Changing a minibinder against a lipocalin-like protein

The target is Lipocalin-like domain-containing protein.

Target sequence: MKDYIGTWRITEMDQWDMDYIDMESPGRIVIDKNGQGKIHFGAVDVEIDCRLESHGGGARLGFSFEGNDECDPVSGRGWALIDGEEMAGHIFFHLGDDSEFKAKRQNKKPLRSAE

Starting binder: SFKNSKFLKTKEGKNLVYLREKIFDKDLPFKGQSRKQSSLIFKALKGFIEKYSLEDFEEFVEEQLKKSKSELFKKRVKFVVKYIIKNKKKNE

Modelled complex:
Amino acid sequence: MKDYIGTWRITEMDQWDMDYIDMESPGRIVIDKNGQGKIHFGAVDVEIDCRLESHGGGARLGFSFEGNDECDPVSGRGWALIDGEEMAGHIFFHLGDDSEFKAKRQNKKPLRSAE
Amino acid sequence: SFKNSKFLKTKEGKNLVYLREKIFDKDLPFKGQSRKQSSLIFKALKGFIEKYSLEDFEEFVEEQLKKSKSELFKKRVKFVVKYIIKNKKKNE
């Protein structure tokens, strides 16, 4: 899990374009040392609970989430894999849509400075 | 206005009218598509304000709200408008 810790800038989702992803602020995934974190894109703001899980003879980061999409409560699950500075995964909304996502590890500059 | 009618004939404008008239005003059950719907609304409204003034944009939005029978459509438009106006003023 240590290699997953940090801030990851969302660079692509197959369901939405970057204009929507960054509508409110830059889309990102934050994973902390306690295996908790946050996902933001579009009007979605959710907290995540992460743990390593077995998949295809290897490990991947599994997560569940809950929070809001605008004023609507949402929850769901997903998974992520990393290769160096790149992340790829999938997010699944409970009773909702799902999307692949890609992200890049953000340097220590705050994303909020992107105005 | 002529600007509003011209915009509504574009791809983004047609998407907005389709959502308002055929989806939200019909109260169709589109569970799990709220993010897609919001992204299409955002794209249309952002497209308008990129071409026209803030004053024209506010008039356009008011017209779209008045034409809708759906409180959910109005809610999603108002939410998106808040961020579009905030971002427009921040970049000025």

All structures and shifts in binding described here come from computation, and none has been checked by experiment.

What follows from changing the binder's R to I at position 35? This loop arginine lies against target W16, V44 and F93 and forms salt bridges with D69 and D97.

Prediction: Computed binding goes up, and this variant becomes the parent, the design on which further changes are made. Isoleucine keeps the hydrophobic contacts, and its backbone hydrogen-bonds to target D69. A nonpolar side chain may suit this patch better than a charged one.

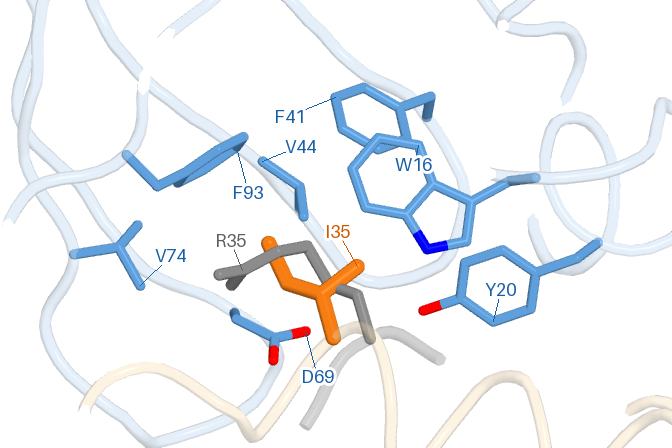
R to I at position 35, with the old side chain gray, the new one orange, and target residues including W16, V44, D69 and F93 blue. In every panel, a dashed line is a polar contact in that particular model; the text goes by what most predictions agree on, which may be fewer bonds.

What about K to Y at position 36, a loop site that only grazes target D97?

Prediction: The calculation disfavors it, so the parent stays. Tyrosine merely brushes target Q15 and D97, while binder N87 loses a hydrogen bond to the backbone of target M23, a possible cause.

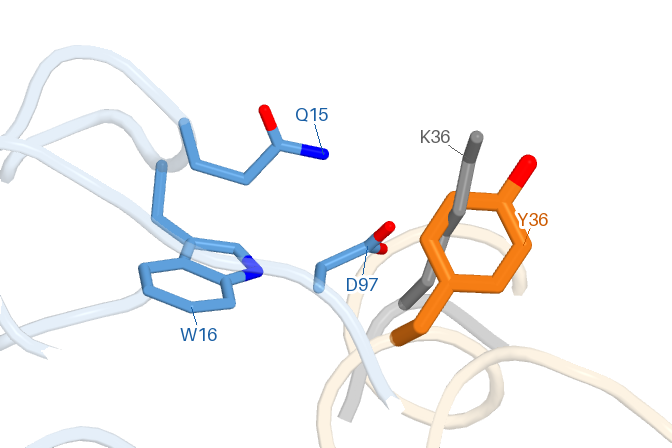
K to Y at position 36, with target Q15, W16 and D97.

How does the binder fare with F to N at position 30, K to F at position 36 and F to N at position 79? Loop residue F30 has no lasting contact, K36 grazes target D97, and F79 in helix 5 rests on target M23, A43 and E70.

Prediction: Predicted affinity decreases. N79 retains only target E70, so lost hydrophobic contact is a plausible cause, though the changes are not separated.

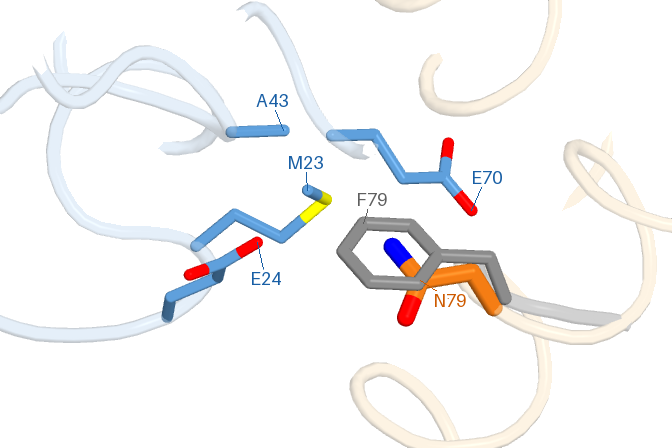
F to N at position 79, with target M23, E24, A43 and E70.

What does G to S at position 32 do? This loop glycine skims target L95, G96 and D97.

Prediction: Computed binding drops sharply, and no reliable bound arrangement emerges. The loop, as it sits in this parent, may need glycine's small size or flexibility.

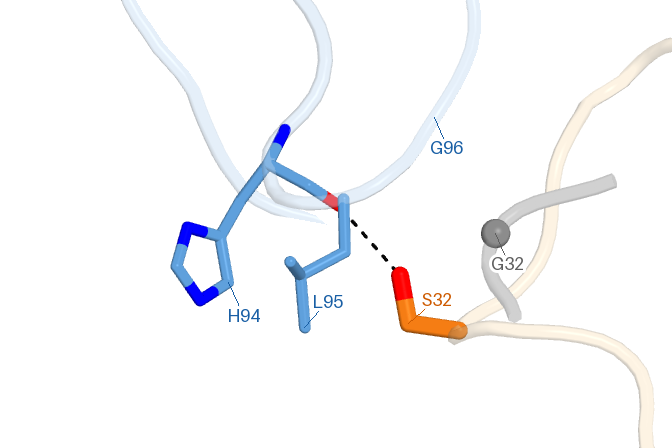
G to S at position 32, with target H94, L95 and G96.

What comes of S to R at position 34, I to M at position 35 and K to R at position 46? Loop residue S34 hydrogen-bonds to target D69 and touches D72, I35 covers the hydrophobic patch, and K46 in helix 3 pairs with target D19.

Prediction: The set is strongly disfavored by the calculation. The binder cannot be placed with confidence, so contacts cannot identify the cause.

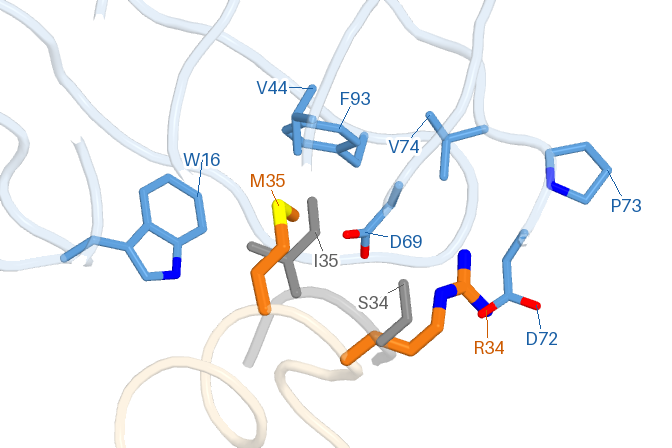
I to M at position 35 and S to R at position 34, with target W16, V44, D69, D72 and F93.

How about K to Y at position 36, S to D at position 38 and R to K at position 76? K36 grazes target D97, S38 in helix 3 grazes target Y20, and R76 in helix 5 forms salt bridges with target E70 and D72.

Prediction: Predicted affinity increases, and all three changes are carried forward. D38 settles against target Y20, though near the like charges of D69 and D72. Binder K76 keeps the bridge to target D72, and Y36 remains marginal. These mixed effects do not clearly explain the gain.

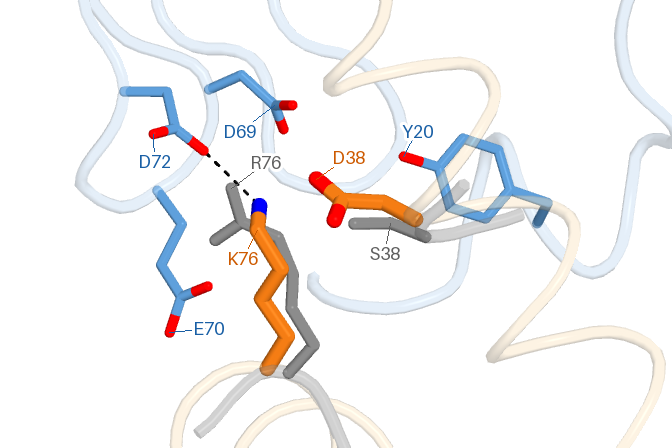
R to K at position 76 and S to D at position 38, with target Y20, D69, E70 and D72.

What happens with Q to R at position 33, F to L at position 79 and Y to N at position 83? Loop residue Q33 skims target L95 to D97, F79 meets target M23, A43 and E70, and Y83 in helix 5 leans on target M23 and E24.

Prediction: The combination is predicted to be harmful. R33 gains a salt bridge to target D97 and N83 keeps its neighbors, but L79 loses target M23 and A43, and binder I35 loses target D69. Those losses may outweigh the new bridge.

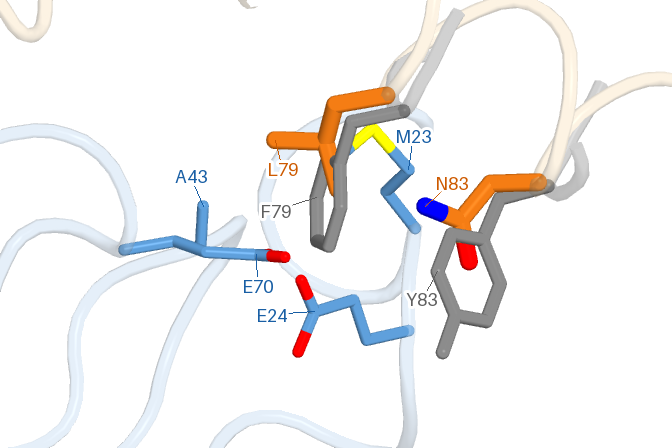
F to L at position 79 and Y to N at position 83, with target M23, E24, A43 and E70.

How does the current parent respond to G to S at position 32, where glycine lightly touches target H94 through D97?

Prediction: Predicted affinity decreases greatly. Of that stretch, serine brushes only D97, suggesting that the loop is displaced.

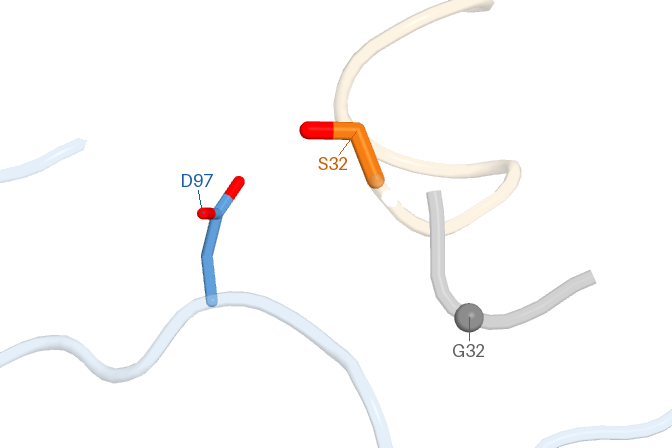
G to S at position 32 near target D97, with the old binder laid onto the new pose.

What is the effect of L to R at position 72, a helix 5 site just reaching target C71?

Prediction: The change is favored by the calculation and joins the parent. Arginine forms a salt bridge with target D72, and binder I35 gains contact with target Y20. Positive charge probably complements the acidic loop around D72.

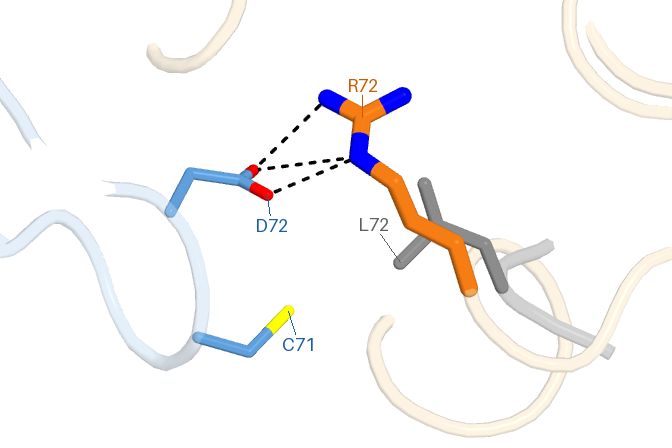
L to R at position 72, with target C71 and D72.

What results from I to Y at position 35, D to S at position 38 and R to L at position 72? I35 contacts target W16, Y20, V44, D69 and F93, binder D38 rests on target Y20, and R72 pairs with target D72.

Prediction: Computed binding goes far down. Y35 still reaches target W16 and F93 but loses Y20 and V44, binder S38 makes only faint contacts, and L72 cannot form the salt bridge. Losing that bridge may contribute.

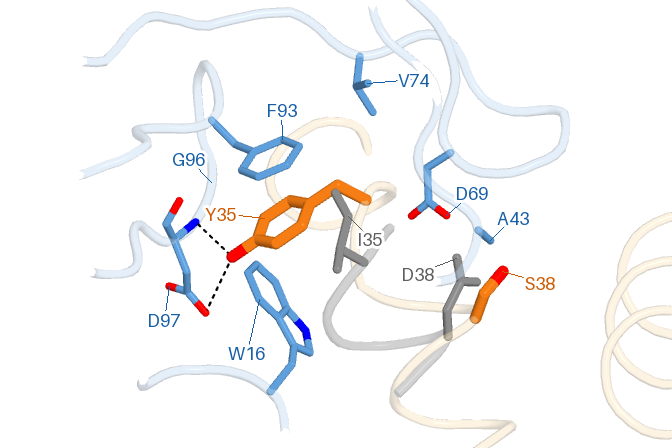
I to Y at position 35 and D to S at position 38, with target W16, D69, V74, F93 and D97.

And G to S at position 32, I to Y at position 35 and D to S at position 38? G32 shares a backbone hydrogen bond with target L95, I35 covers the hydrophobic patch, and D38 touches target Y20 near the acidic D69 and D72.

Prediction: Together they are predicted to be helpful, and the variant becomes the parent. S32 and Y35 have no stable target contact, but S38 hydrogen-bonds to target D69, binder S34 switches to target D97, and binder Q37 bonds to target W16 and D97. The loop appears to rearrange, with less charge repulsion, which may explain why serine at position 32 is tolerated here.

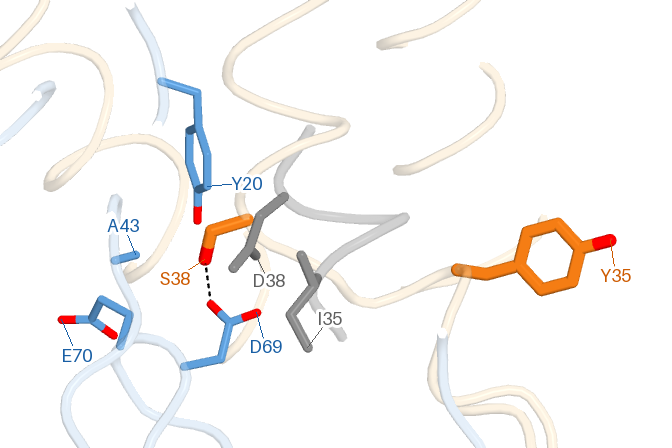
I to Y at position 35 and D to S at position 38, with target Y20, A43, D69 and E70 and the old binder laid onto the new pose.

What does S to Y at position 38 do, given that this serine hydrogen-bonds to target D69?

Prediction: The calculation strongly disfavors it and gives no dependable pose. A site that has accepted serine and aspartate may lack room for a ring.

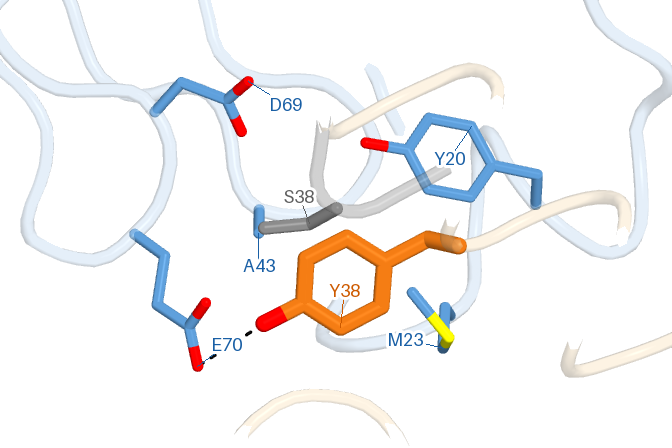
S to Y at position 38, with target Y20, M23, A43, D69 and E70.

What about Q to E at position 33, K to D at position 46 and F to M at position 79? Q33 skims the target around P73 and L95, K46 pairs with target D19, and F79 lies on target M23, E24, A43 and E70.

Prediction: Predicted affinity falls steeply, leaving the binder's placement uncertain. Added negative charge facing an acidic surface is one likely cause, and loss of the ring is another.

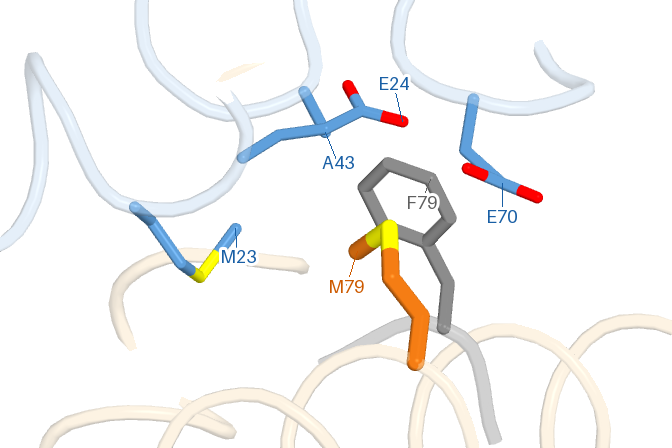
F to M at position 79, with target M23, E24, A43 and E70.

How does F to K at position 79 fare alone, replacing the ring that contacts target M23, E24, A43 and E70?

Prediction: It is predicted to be very harmful. Lysine forms a salt bridge with target E24 but loses M23 and A43, and binder V80 also leaves target M23. Hydrophobic coverage seems to matter more here than charge pairing.

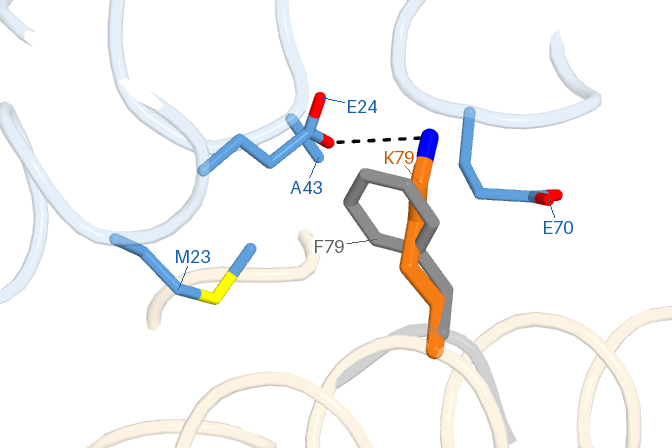
F to K at position 79, with target M23, E24, A43 and E70.

What follows from K to E at position 76, F to Y at position 79 and V to P at position 80? K76 bridges to target D69 and D72, while F79 and V80, also in helix 5, both touch target M23.

Prediction: Computed binding goes down markedly, without a trustworthy pose. Glutamate could repel the acidic loop and proline could distort the helix, while tyrosine's own effect is unknown.

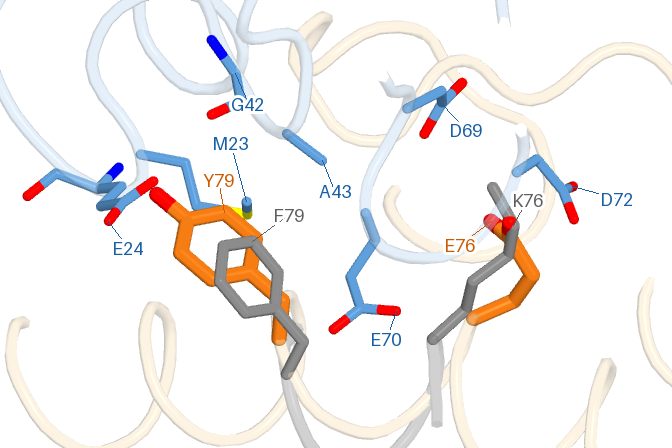
F to Y at position 79 and K to E at position 76, with target M23, A43, D69 and D72 and the variant laid onto the parent's pose.

What happens with S to A at position 39, R to L at position 72 and K to R at position 76? S39 in helix 3 hydrogen-bonds to target W16 and touches Y20, while binder R72 and K76 both pair with target D72.

Prediction: This variant is heavily disfavored by the calculation, and its contacts are unresolved. Removing a hydrogen bond and a salt bridge together may be responsible.

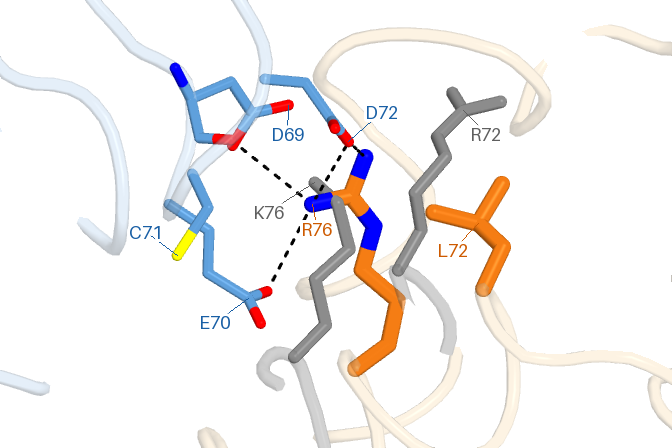
K to R at position 76 and R to L at position 72, with target D69, E70, C71 and D72.

What comes of Q to D at position 37, F to L at position 42 and K to I at position 76? Loop residue Q37 bonds to target W16 and D97, F42 in helix 3 lies against target D19, Y20 and M23, and K76 pairs with target D69 and D72.

Prediction: A large decrease in predicted affinity follows, with no convincing pose, and the parent stays. An acid near target D97, a smaller hydrophobic side chain and lost salt bridges could each contribute.

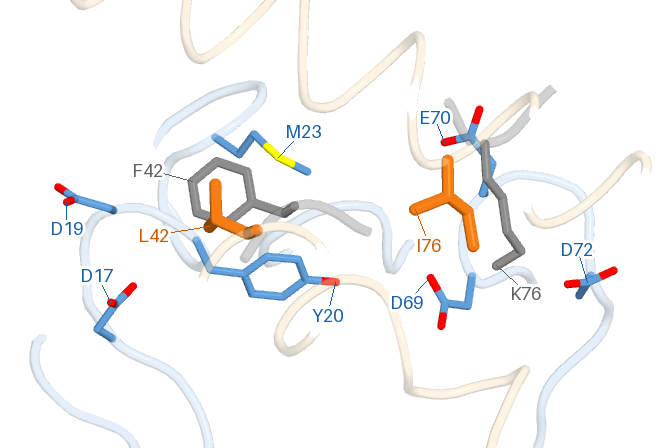
F to L at position 42 and K to I at position 76, with target D19, Y20, M23, D69 and D72.

The best design overall differs from the start by S32, Y35, Y36, R72 and K76. The calculation favors it far above the starting binder and models its interface with confidence.

Final binder: SFKNSKFLKTKEGKNLVYLREKIFDKDLPFKSQSYYQSSLIFKALKGFIEKYSLEDFEEFVEEQLKKSKSERFKKKVKFVVKYIIKNKKKNE

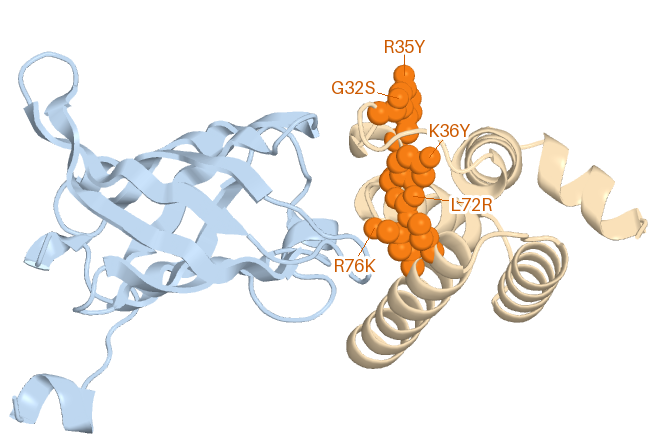
The final complex, with the target pale blue, the binder pale orange and side chains that differ from the start as orange spheres.

Against this target, the predictions favor positive charge facing acidic residues: binder R72 and K76 at the target's D69 to D72 loop, and binder K46 at target D19. They favor hydrophobic cover around target M23 from binder F42, F79, V80 and Y83, with the clearest evidence for phenylalanine at position 79. Neutral polar residues at binder positions 34, 37, 38 and 39 supply hydrogen bonds to target W16, D69 and D97.

The predictions discourage a bulky ring at position 38, lysine at position 79, and combinations that remove or reverse the positive charges. Positions 32, 35 and 38 are best judged together, since a change disfavored alone can belong to a favored combination.